Client: The target is a DUF2470 domain-containing protein from Cyanophyceae.

Target sequence: MSEPFSTEISQRICAHMNQDHTDAIALYAKTFGGAPEVTVAEMVSIDAQGMNLMTELKGAVVPLRINFDHVLKDAEDAHHTLIAMLKQAQTQLR

Starting minibinder: MKKKYTKEELRAIEKERRELSKELKKAFKKYKKARAAGDGKAAKKLKKKVRKAIKKVRKFEAKYPDADFTEDNDKFDIDYIEVVLEND

Consultant: All structures and outcomes here are computed, and none has been checked by experiment.

Client: What does D77→Y do? This aspartate in the binder's third helix hydrogen-bonds to target H16 and H21, but sits near the like charge of target D20.

Consultant: The modelled interface deteriorates. Tyrosine rests against H21 without either hydrogen bond, and binder Y80 picks up target A24. Those bonds probably matter more than relieving the repulsion.

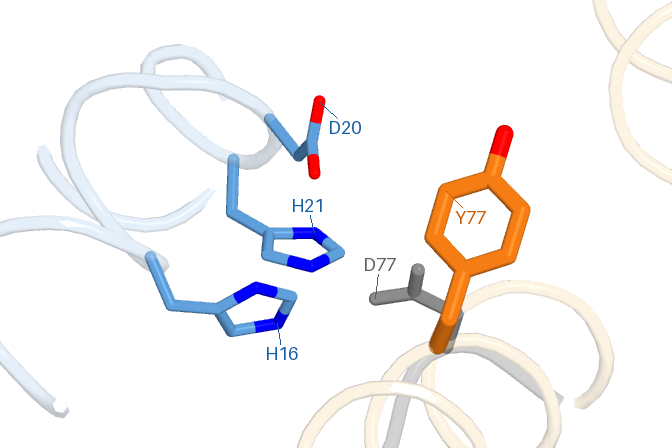
D77→Y beside target H16, D20 and H21, with the old side chain gray, the new one orange and target residues blue. The close-ups each come from a single predicted structure, whose polar contacts are dashed; a bond that most other predictions lack is treated as absent in the text.

Client: And Y80→Q, on the same helix? The tyrosine lies against target H21, D23 and L86 and hydrogen-bonds to D23.

Consultant: The modelled interaction gets weaker. Glutamine still reaches L86 and hydrogen-bonds to H21, but loses D23. A slim amide may fill this site less well than a broad ring.

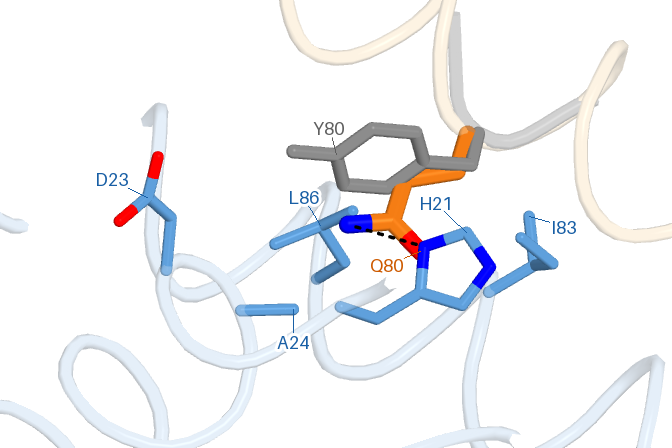
Y80→Q with target H21, D23, A24, I83 and L86.

Client: What about D68→G, at a binder loop position with no lasting target contact?

Consultant: The modelled interface improves, making this mutant the reference. Glycine makes no contact either, but nearby binder E71 now touches target E76 and H79 and hydrogen-bonds to H79. Added flexibility may let the loop settle against the target.

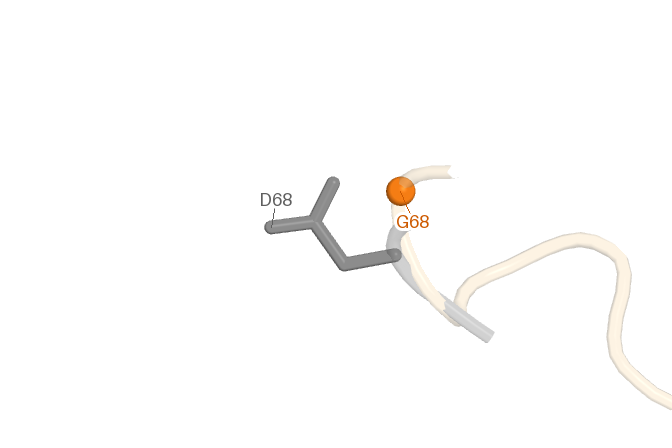
D68→G, with no target residue close enough to draw.

Client: How does V57→A + K75→S fare? V57, in the binder's second helix, has no steady target contact, and K75, in the third, only grazes target H79.

Consultant: The modelled interaction gets stronger, and both mutations join the reference. Neither position gains a contact, but binder E71 gives up H79 for a backbone hydrogen bond to target R12. The loop may sit differently, though neither mutation can be credited alone.

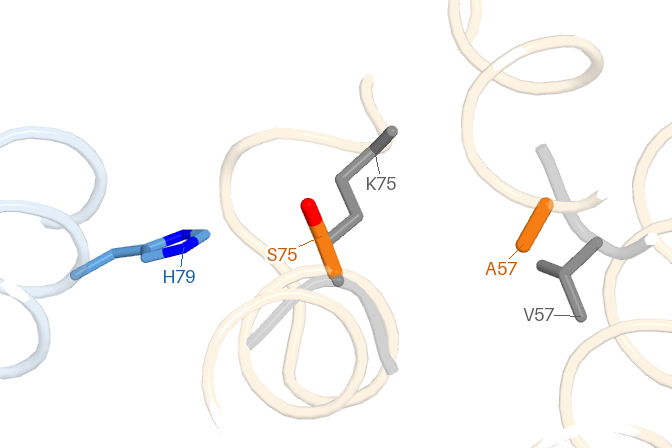
K75→S and V57→A, with target H79.

Client: What happens with E71→Q + Y80→R? Besides bonding to R12, E71 presses against the similarly charged target E76. Y80 still contacts target H21, D23 and L86.

Consultant: The modelled interface deteriorates sharply. Q71 keeps the R12 bond and touches target A75 and E76, while R80 retains H21 and L86 and forms a salt bridge with D23. These favorable-looking contacts don't explain the decline. Losing the tyrosine is a plausible cause, but this pair doesn't isolate it.

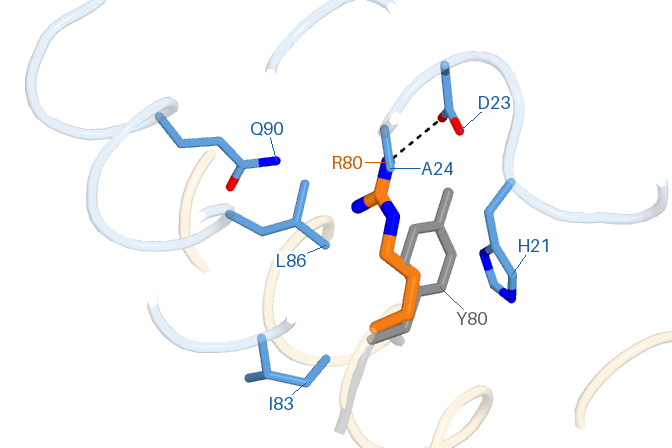
Y80→R with target H21, D23, A24, I83, L86 and Q90.

Client: And E71→G alone, removing that glutamate beside target E76?

Consultant: Here the modelled interface improves, and G71 is carried forward. The backbone bond to R12 survives, binder T70 now meets E76, and binder N73 packs against R12. Dropping the charged side chain probably relieves repulsion and makes room for its neighbors.

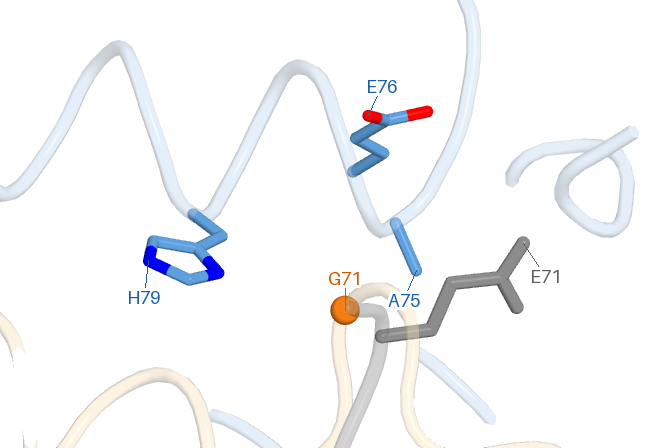
E71→G with target A75, E76 and H79.

Client: What about Y80→N? In the current reference, the tyrosine rests on target H21 and L86.

Consultant: This gives a weaker modelled interaction. Asparagine hydrogen-bonds to H21 but loses L86, and binder K25 gains a salt bridge with target D20. The side chain seems too short to span the site.

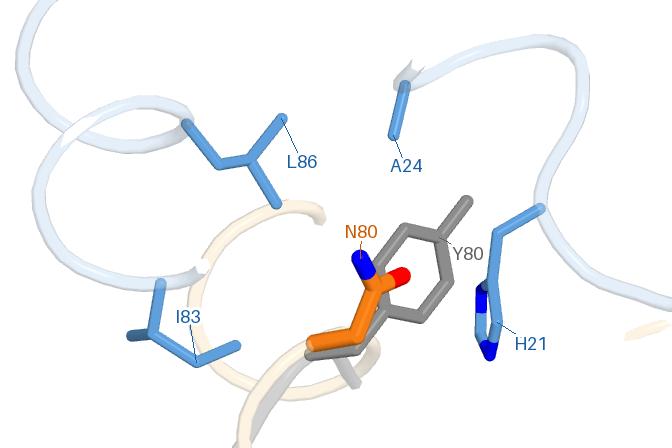
Y80→N with target H21, A24, I83 and L86.

Client: How does D77→L do, replacing the aspartate bonded to target H16 and H21?

Consultant: The modelled interaction gets much weaker. Leucine merely brushes the histidines and cannot hydrogen-bond to them, which likely explains the loss. A K25 salt bridge to target D20 and a backbone bond from binder N73 to H16 don't compensate.

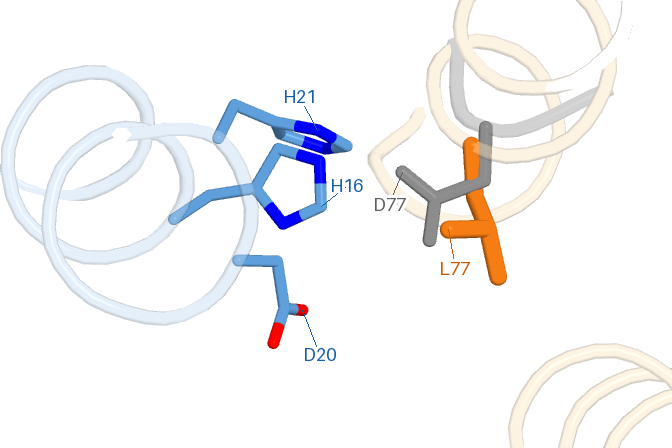
D77→L with target H16, D20 and H21.

Client: And D79→V? This aspartate on the binder's third helix hydrogen-bonds to target H79 and leans on target I83.

Consultant: The modelled interface deteriorates badly. Valine keeps only I83. Binder G71 switches its backbone bond from target R12 to H79, and N73 loses R12 too, although K25 pairs with target D20. The aspartate's bond may help hold the neighboring loop in position.

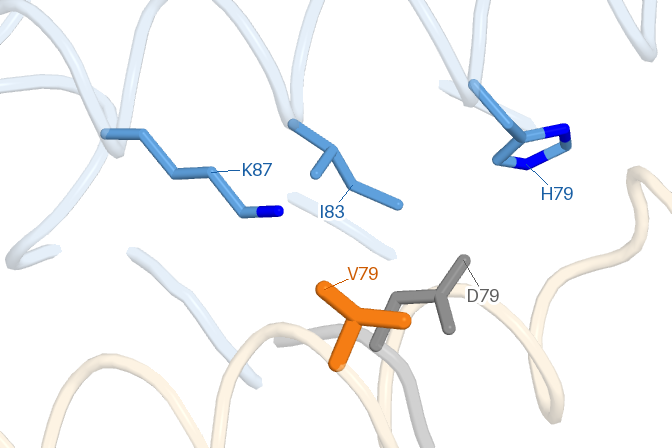
D79→V with target H79, I83 and K87.

Client: What does Y80→H do to the binder's contact with target H21 and L86?

Consultant: It makes the modelled interaction far weaker. Histidine touches both residues and adds a hydrogen bond to H21, so the contacts don't account for the drop. Perhaps the site needs tyrosine's larger, less polar ring.

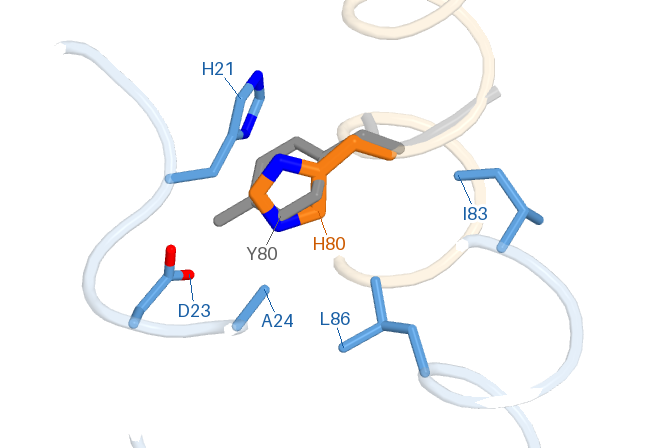
Y80→H with target H21, D23, A24, I83 and L86.

Client: Consider G71→N + D77→L. The glycine's backbone bonds to target R12, and the aspartate bonds to target H16 and H21.

Consultant: The modelled interface deteriorates markedly. N71 touches target E76 and bonds to target H79, while L77 only rests on H21. Binder K25 and K32 form salt bridges to target D20 and D23, and N73 gains a backbone bond to H16, but the R12 contacts and T70's contact with E76 vanish. D77→L is very damaging alone, so N71's share is unclear.

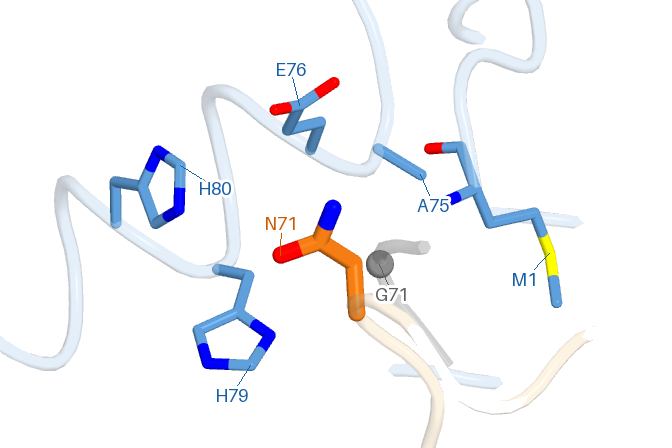
G71→N with target residues including A75, E76 and H79.

Client: What about D79→P, at the aspartate that bonds to target H79 and touches target I83?

Consultant: Again the modelled interaction is much weaker. Proline keeps I83, and binder D72 and S75 take up hydrogen bonds to H79, but N73 loses target R12. Like valine, proline cannot supply the aspartate's bond, and it may also strain the helix.

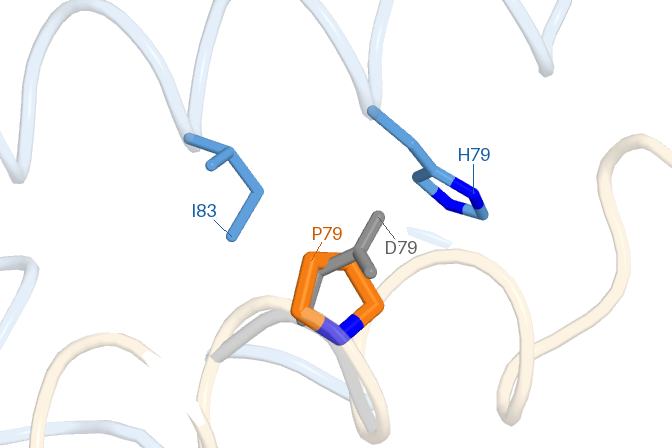
D79→P with target H79 and I83.

Client: And D77→K, reversing the charge of the residue that bonds to target H16 and H21 near D20?

Consultant: The modelled interface deteriorates steeply. Lysine forms a salt bridge with D20 and touches H21, yet both hydrogen bonds are gone. Tyrosine and leucine lose them too, suggesting that bonding to the histidines outweighs matching D20's charge.

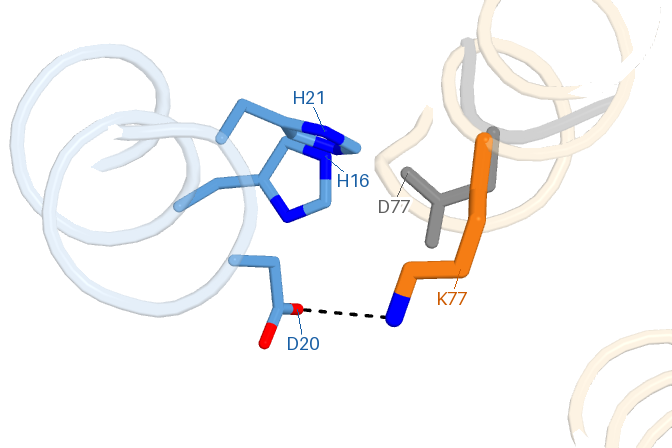
D77→K with target H16, D20 and H21.

Client: How does N73→H fare? This asparagine, early in the binder's third helix, hydrogen-bonds to target R12 and lies against R12 and H16.

Consultant: The modelled interaction weakens greatly. Histidine keeps only H16, and binder G71 also loses its R12 bond. The ring probably fits poorly where the compact amide engages the arginine.

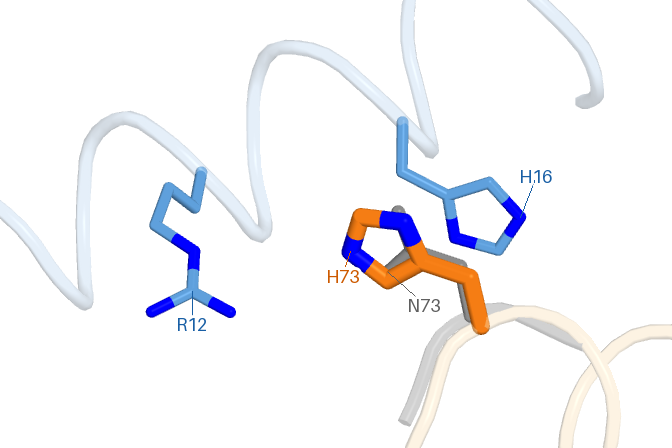
N73→H with target R12 and H16.

Client: And N73→S, at the same spot between target R12 and H16?

Consultant: The modelled interface deteriorates, though less than with histidine. Serine touches H16 and leaves G71's bond intact, but appears too short to reach R12 itself.

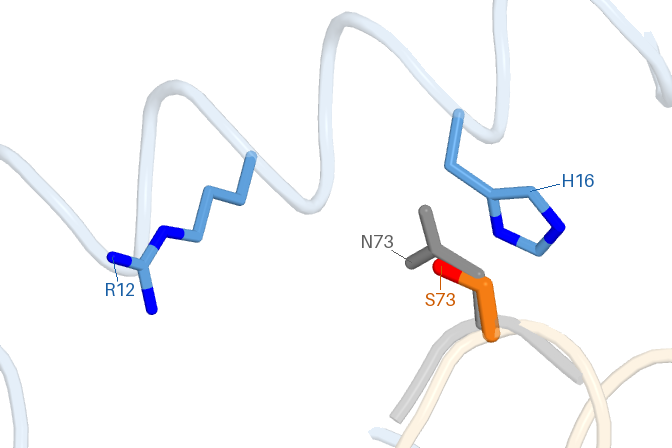
N73→S with target R12 and H16.

Client: What about N73→L + S75→R? N73 contacts target R12 and H16, while S75 hardly reaches target H79.

Consultant: The result is a far weaker modelled interaction. R75 lies against H79 and L73 against H16, but neither L73 nor G71 holds R12, and binder F76 loses H16. Losing R12 fits the other changes at 73, although R75 may contribute.

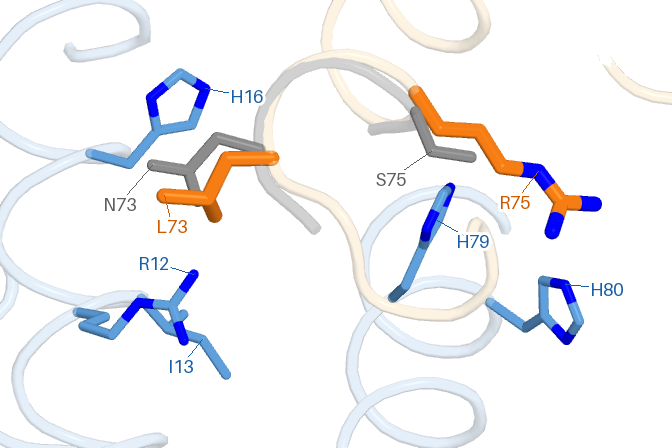
N73→L and S75→R with target R12, I13, H16, H79 and H80.

Client: And F76→M + V83→P, both in the binder's third helix? F76 nestles among target H16, M17, H21, H79, L82 and I83, and V83 touches target L86 and K87.

Consultant: The modelled interface deteriorates severely, and the binder shifts position. M76 keeps only H79 and I83, while P83 touches L86 and makes a backbone bond to target Q90. Binder K25 and K32 reach target D20 and D23, but the R12 contacts disappear. An underfilled pocket, a proline-distorted helix or both could be responsible.

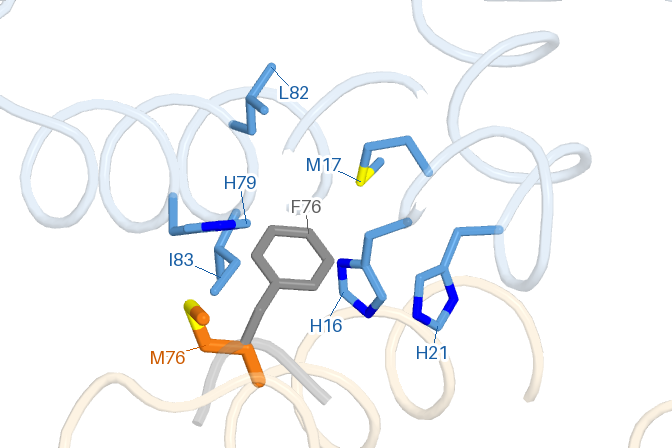
F76→M with target H16, M17, H21, H79, L82 and I83.

Client: What does A57→I + S75→K do? Binder A57 has no steady target contact, and S75 just skims target H79.

Consultant: The modelled interaction becomes much weaker. Neither new residue adds a contact, while binder T70 loses target E76, G71 loses its R12 bond and N73 no longer packs against R12. Bulk at either position may unsettle the loop, but their effects cannot be separated.

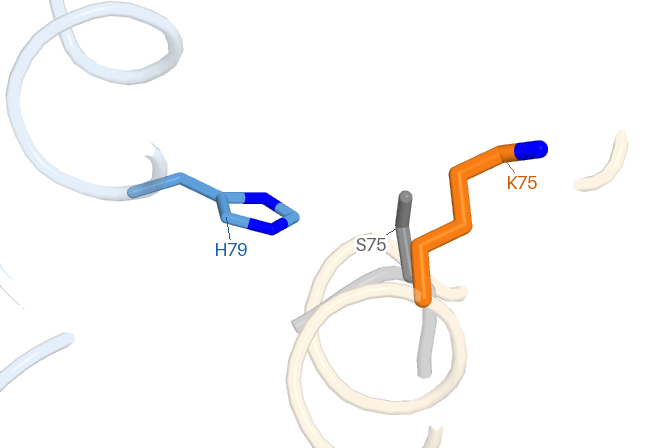
S75→K with target H79.

Client: Which design is best overall?

Consultant: The reference carrying V57→A + D68→G + E71→G + K75→S. Its modelled interface is far better than the starting one and is predicted with confidence.

Final sequence: MKKKYTKEELRAIEKERRELSKELKKAFKKYKKARAAGDGKAAKKLKKKVRKAIKKARKFEAKYPDAGFTGDNDSFDIDYIEVVLEND

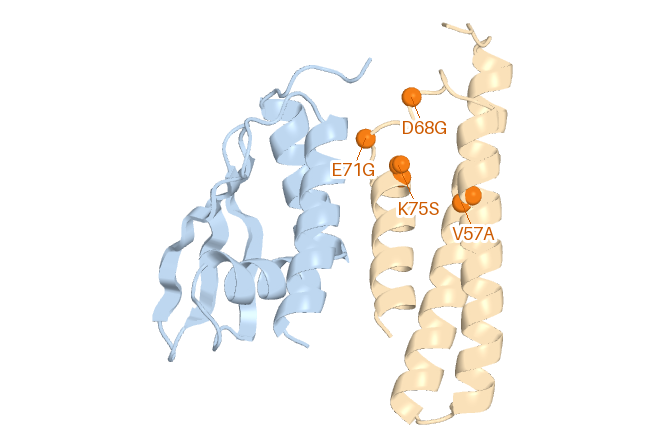
The final complex, with the target pale blue, the binder pale orange and side chains that differ from the start as orange spheres.

Client: So what does this target want from a binder?

Consultant: The predictions favor a helix with aromatic side chains flanked by short polar ones. Binder F76 fills the pocket around target M17, L82 and I83, though it is never changed alone, and Y80 spans target H21 and L86. Aspartates suit 77, bonding to target H16 and H21, and 79, bonding to target H79. Asparagine suits 73, holding target R12. Farther along, binder V83 meets target L86 and K87, and binder N87 meets target Q90 and R94.

Around that core, the predictions favor glycines at binder 68 and 71, with T70 against target E76, and small residues at 57 and 75 taken together. They argue against an acidic side chain at 71, proline within the binding helix, and trading the histidine bonds or the tyrosine for a salt bridge or a greasy contact.